# Reading a nanobody's interface with a DUF5679 protein

The target is a DUF5679 domain-containing protein from the Microgenomates group.

Target sequence: MFKNIIAPVQAWLLSRGQCVGCGSSLKNGKSEKAKVKDHDKVTCKCGRIFMFNTTNQTYRRALFEEV

Starting nanobody, numbered sequentially along the chain: QVQLQESGGGLVQPGGSLRLSCAASGFTFDVFLMYWVRQAPEKGLEWVSTIFSDNHLKYYKDSVKGRFTVSRDNAKNTLYLQMNSLKPEDAAQYYCAKIGDGDIVESDDFLDDYYRGQGTQVTVSS

Every structure and every change in binding described here is a prediction, not a measurement.

## CDR3 and the target's C-terminal region

In which direction does F110I shift predicted affinity for the target? Probably neither, so the starting design remains the reference, the best design so far. In the binder's CDR3 loop, F110 only grazes target R61, and isoleucine only grazes R61 and L63, suggesting there is little here to lose.

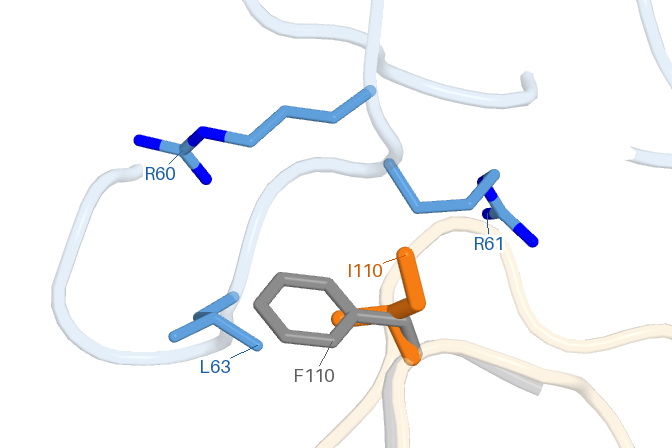
F110I beside target R60, R61 and L63, with the old side chain gray, the new one orange and target residues blue. Dashes in these pictures mark polar contacts in a single prediction; a bond that most other predictions lack is treated as absent in the text.

Is the D103P variant predicted to bind more weakly than the reference, or more strongly? More strongly, most likely, and it becomes the reference. Proline keeps aspartate's packing on target I49 and its backbone hydrogen bond to R61, leaves G47, and adds a backbone-to-backbone hydrogen bond with I49. Elsewhere, binder F110 meets target R60, and binder D113 forms a salt bridge with target K3. The loop may simply sit better in this setting.

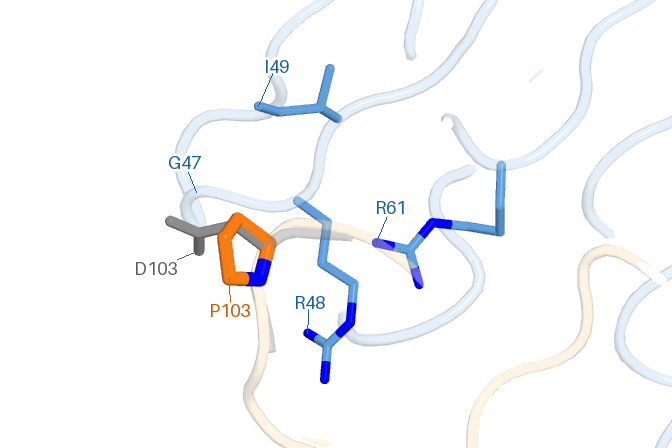
D103P beside target G47, R48, I49 and R61.

Is binding preserved, improved or reduced following I104Y? It is predicted to improve, and the mutation is carried forward. Isoleucine at this CDR3 position lies against target I49, A62, L63, F64 and V67, while tyrosine keeps to L63, F64 and V67. Its ring plausibly suits that nonpolar patch, though these contacts alone do not explain the gain. Nearby, the backbone of binder G102 gains a hydrogen bond to target R48.

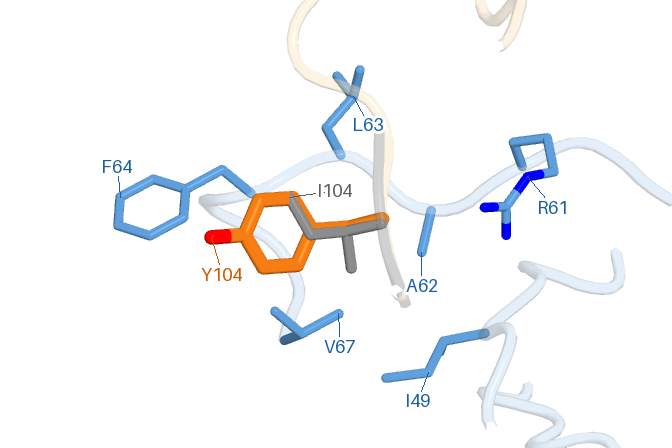
I104Y among target I49, A62, L63, F64 and V67.

## CDR3 between the target's helices and strands

Which way does D101P/L111F move affinity? Sharply downward, by prediction, so neither mutation is kept. Binder position 101 only brushes target R48 as either residue. Binder L111 rests on K3 and A7 of the target's N-terminal helix, whereas phenylalanine rests on A7 and Q10. The larger ring may fit poorly or proline may strain the loop, but the pair does not separate these effects.

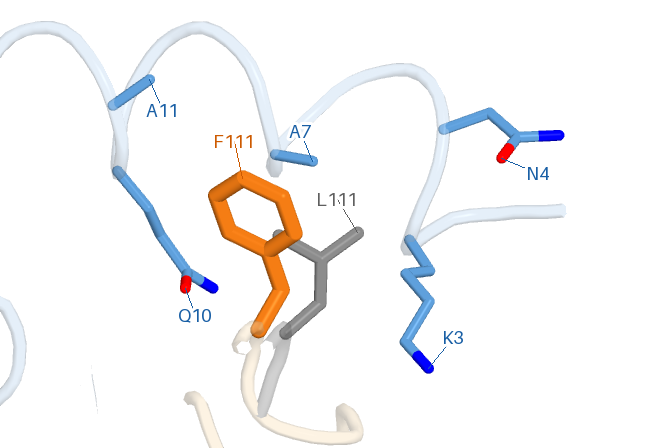
L111F beside target K3, N4, A7, Q10 and A11.

Is Y114R expected to make a weaker binder or a stronger one? A much weaker one, most likely, and the reference stands. Binder Y114 lies across target K3 and I6 and hydrogen-bonds to Q10, while arginine finds no lasting partner. Binder Y35 and V37 also lose contacts with the helix. Tyrosine seems to offer both a flat packing surface and a well-placed polar group, and a positive charge may be unwelcome near target K3.

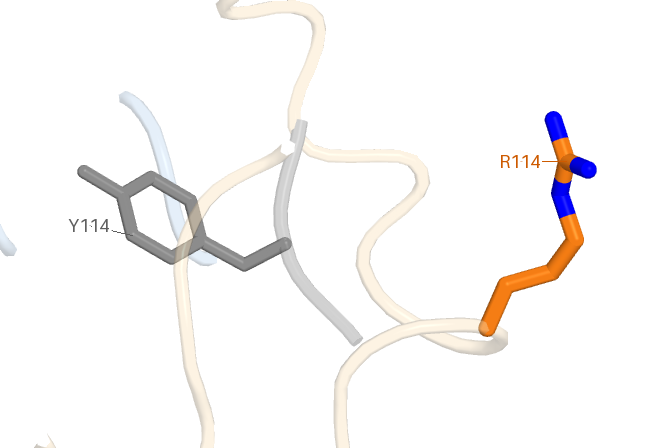
Y114R, with the old binder laid onto the new pose and no target residue close enough to draw.

Does Y104N preserve, improve or reduce binding? Predicted binding is greatly reduced, so tyrosine stays. Asparagine gives up target L63, F64 and V67, instead touching G47 and forming a backbone hydrogen bond with I49. A small polar side chain apparently cannot cover the hydrophobic patch, and the new bond does not make up for it.

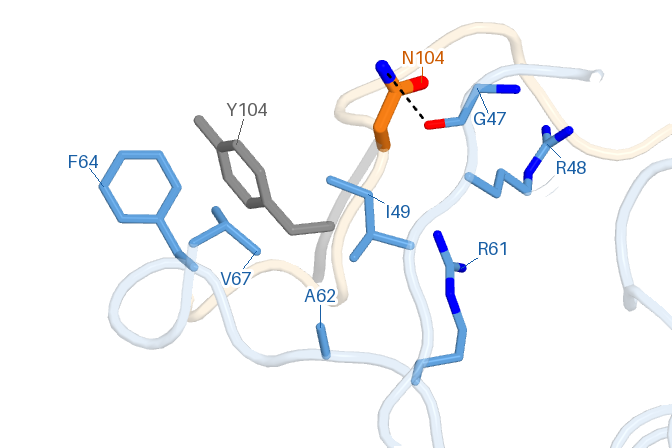
Y104N with target G47, I49, F64 and V67.

## CDR2 and the acidic residues of CDR3

In which direction does F52P shift computed affinity? It likely drops, and the variant is set aside. In CDR2, the F52 ring sits against target W12 and L13, whereas proline makes no consistent contact. Binder L33 trades target L13 for V20, G21 and G23, but that seems insufficient to replace the nonpolar packing at the end of the helix.

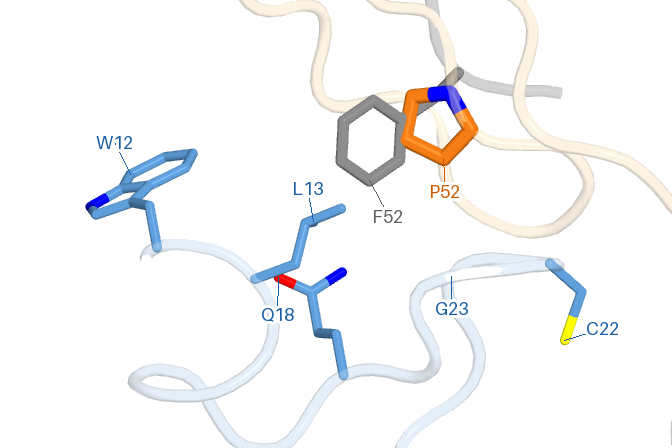
F52P near target W12, L13, Q18 and G23.

Is the D101Y/D112N variant expected to bind more weakly or more strongly? Far more weakly, most likely, and both aspartates stay. Binder D101 has only a glancing contact with target R48, which tyrosine loses. Binder D112 hydrogen-bonds to target Q10 and forms a salt bridge with R61, and neutral asparagine keeps neither. Losing that charge pair is a plausible cause, although the two mutations cannot be judged separately here.

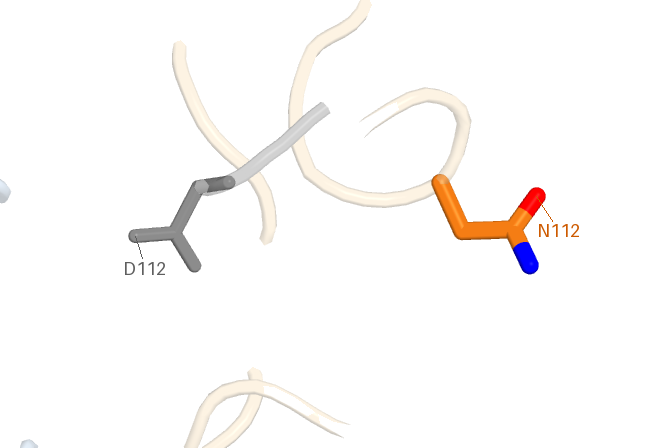
D112N, with the old binder overlaid on the new pose and no target residue near enough to show.

Is binding preserved, improved or reduced after L57R? The prediction is improved binding, and this variant becomes the reference. Leucine at this CDR2 position has no stable contact with the target, while the longer arginine just reaches target Q18 and G23. A polar side chain may suit this edge of the interface, but such light contacts leave the gain largely unexplained.

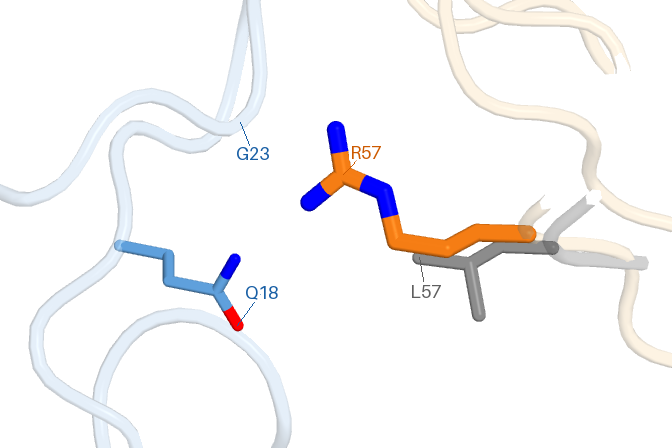
L57R beside target Q18 and G23.

Which way does modelled affinity go with D112Q? It likely falls steeply, so the reference is unchanged. Binder D112 now forms salt bridges with both target R48 and R61, besides its hydrogen bond to Q10. Glutamine manages only a hydrogen bond to R61. It is longer and uncharged, and this single mutation suggests that polarity alone is not enough beside these arginines.

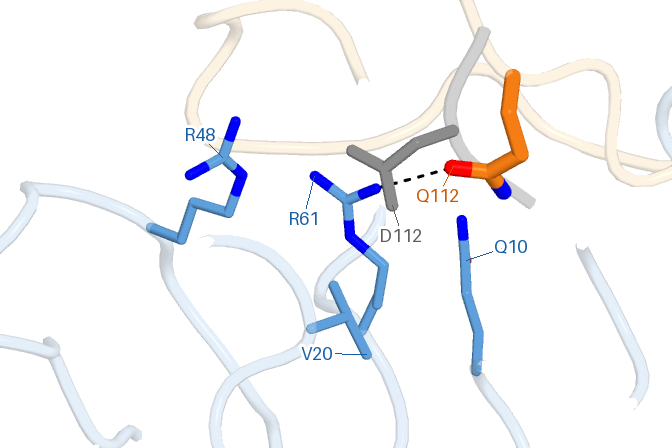
D112Q among target Q10, V20, R48 and R61.

## CDR1, CDR3 and the target surfaces they meet

Is F32D/F110V predicted to bind more weakly than the reference, or more strongly? More weakly, most likely, and the pair is dropped. In CDR1, F32 leans on target G21, while aspartate instead forms a salt bridge with R48. Binder F110, by now resting on target R60 and L63, loses both as valine. Either mutation could be responsible, and a new salt bridge evidently does not guarantee a better design.

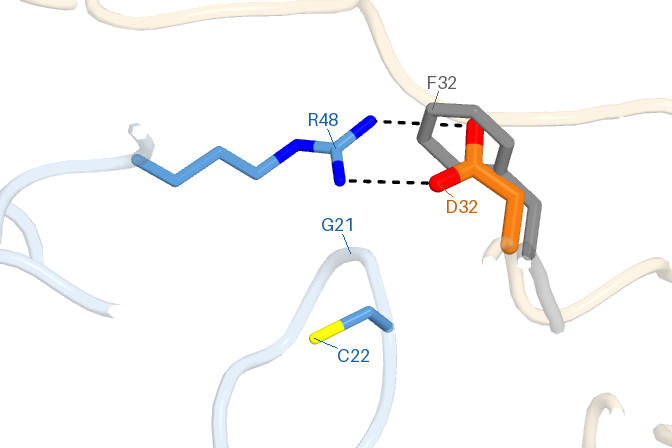
F32D beside target G21, C22 and R48.

Does V105Y leave binding preserved, improved or reduced? Modelled binding is much reduced, and valine stays. Both residues press against target R61 and form backbone hydrogen bonds with A62 and F64, and tyrosine even adds L63, so the local contacts do not explain the loss. Farther off, binder F32, F52 and L111 lose target G21, W12 and A7, respectively. Perhaps the bulky ring changes how the whole nanobody sits.

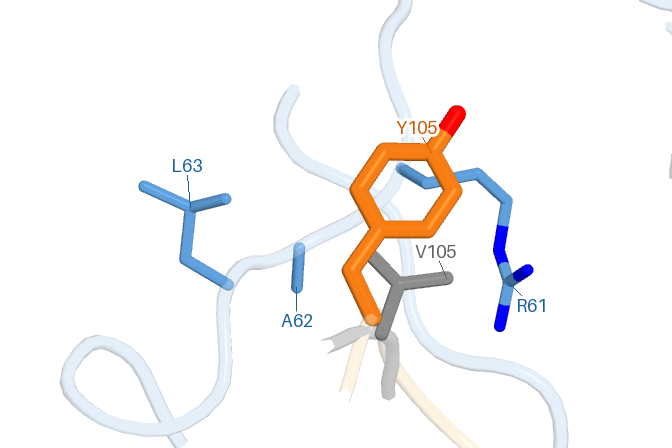
V105Y against target R61, A62 and L63.

In which direction does A97E push affinity? Far downward, by prediction, so alanine is retained. At the base of CDR3, A97 touches target F2, as do the binder's framework residues V37, L45 and Y95. Glutamate loses that contact and only skims target I5 and I6, while binder V37 parts from target F2 and I6. This nonpolar pocket probably has little room for a larger, charged side chain.

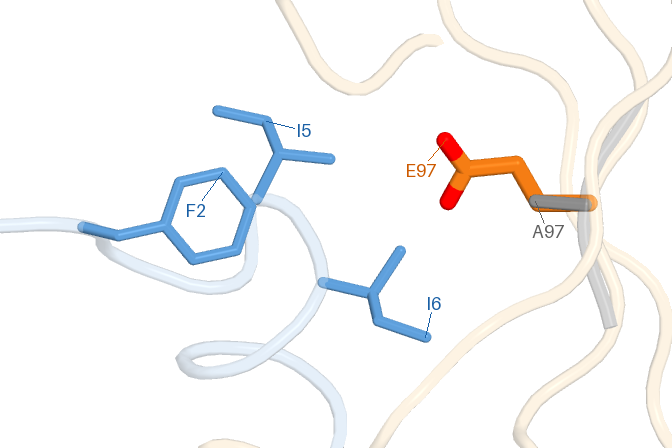
A97E beside target F2, I5 and I6.

Is the F32L/P103D variant predicted to be a weaker binder or a stronger one? Stronger, most likely, and both mutations enter the reference. Binder L32 touches target G21 as phenylalanine does. The restored D103 keeps proline's packing on target I49 and its backbone hydrogen bonds to I49 and R61, so these do not require proline. Binder K98 no longer sits close to target R48, which may relieve repulsion between positive charges, although binder I99 and G102 also lose contacts with that arginine. Neither mutation can take the credit alone.

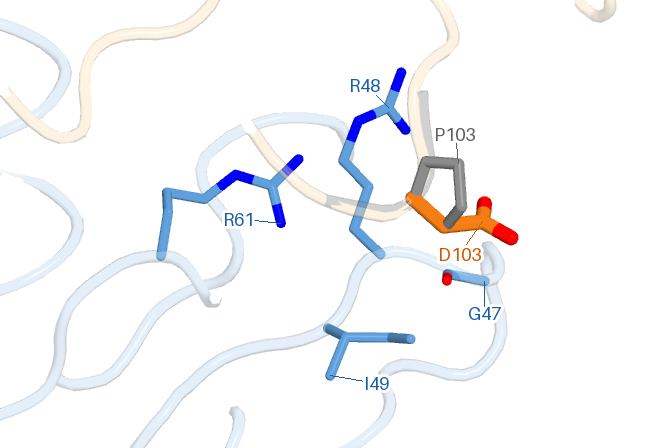
P103D beside target G47, R48, I49 and R61.

Is binding preserved, improved or reduced following F110T? It is expected to be preserved, and the reference keeps phenylalanine. The ring's packing on target R60 and L63 gives way to faint threonine contacts with R60, R61 and L63. Together with F110I, this suggests that the ring contributes little.

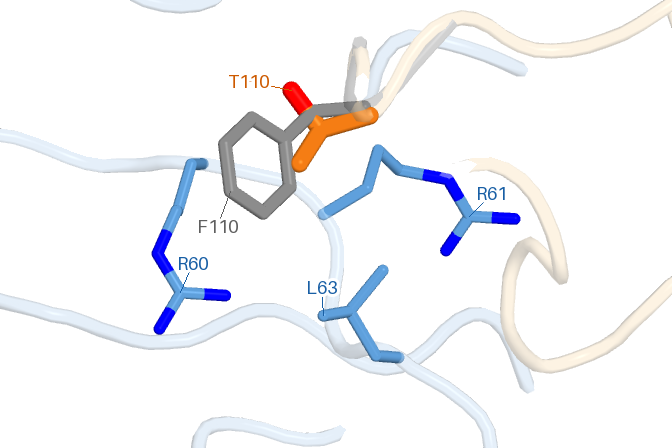
F110T near target R60, R61 and L63.

Which way does V31I shift predicted affinity? Likely neither way, and the mutation is not kept. In CDR1, valine only brushes target G21 and C22, and isoleucine adds an equally light touch on C46. The position seems too peripheral for an extra carbon to matter.

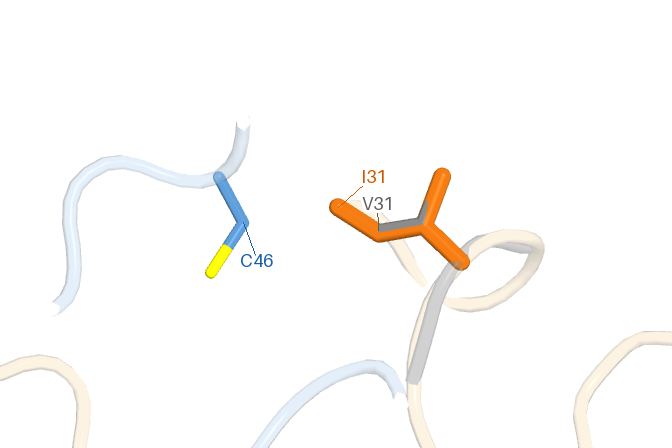
V31I near target C46.

Is Y104L expected to bind more weakly than the reference, or more strongly? Probably about equally, so tyrosine remains. Leucine keeps target L63, F64 and V67 and adds I49 and A62, which suggests that hydrophobic coverage matters more than an aromatic ring. Isoleucine touches the same residues yet ranks below tyrosine in an earlier setting, a difference the contacts do not explain.

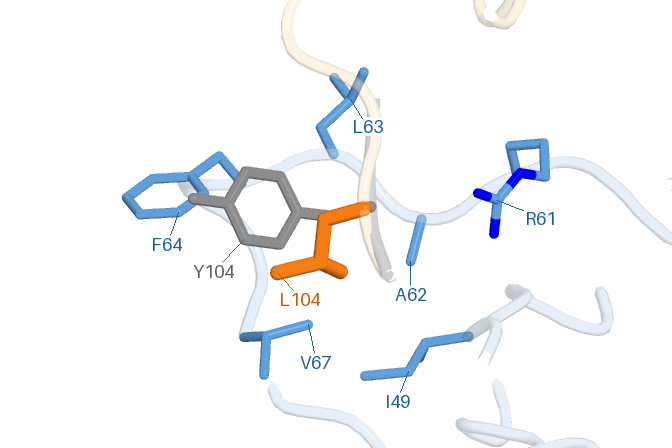
Y104L among target I49, A62, L63, F64 and V67.

## The whole interface

The best design is the one reached with F32L/P103D. With position 103 back to aspartate, it differs from the start by F32L/L57R/I104Y. It is predicted to bind far better than the start, and its interface is modelled with confidence.

Its sequence: QVQLQESGGGLVQPGGSLRLSCAASGFTFDVLLMYWVRQAPEKGLEWVSTIFSDNHRKYYKDSVKGRFTVSRDNAKNTLYLQMNSLKPEDAAQYYCAKIGDGDYVESDDFLDDYYRGQGTQVTVSS

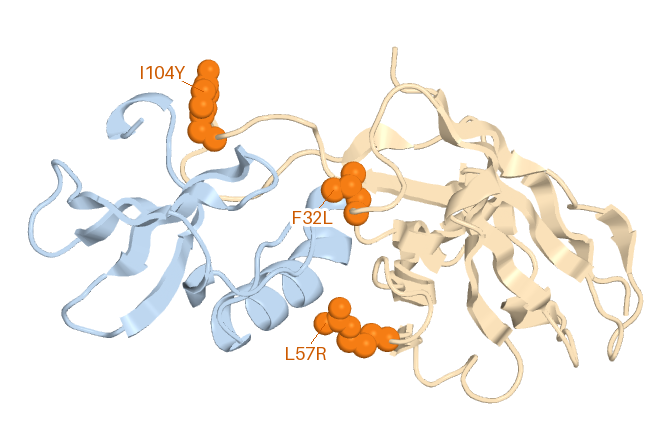
The final complex, with the target pale blue, the binder pale orange and side chains that differ from the start as orange spheres.

The predictions favor a binder that covers the target's N-terminal helix with nonpolar and aromatic side chains. Binder V37, L45, Y95 and a small A97 surround target F2. Binder Y114 spans target K3, I6 and Q10, and binder F52 covers target W12 and L13.

Across from the target's strands and C-terminal region, they favor CDR3 backbone hydrogen bonds at 103 and 105, tyrosine or leucine at 104, a compact valine at 105, and aspartate at 112 to pair with target R61. Arginine is preferred to leucine at binder position 57, and leucine fits at 32, though it is never tested alone. Binder positions 31 and 110 tolerate the single mutations tried, and 103 accommodates proline or aspartate.

The binder changes they disfavor are glutamate at 97, a small polar residue at 104, a bulky ring at 105, a neutral amide at 112, and trading the rings at 52 and 114 for proline and arginine, respectively.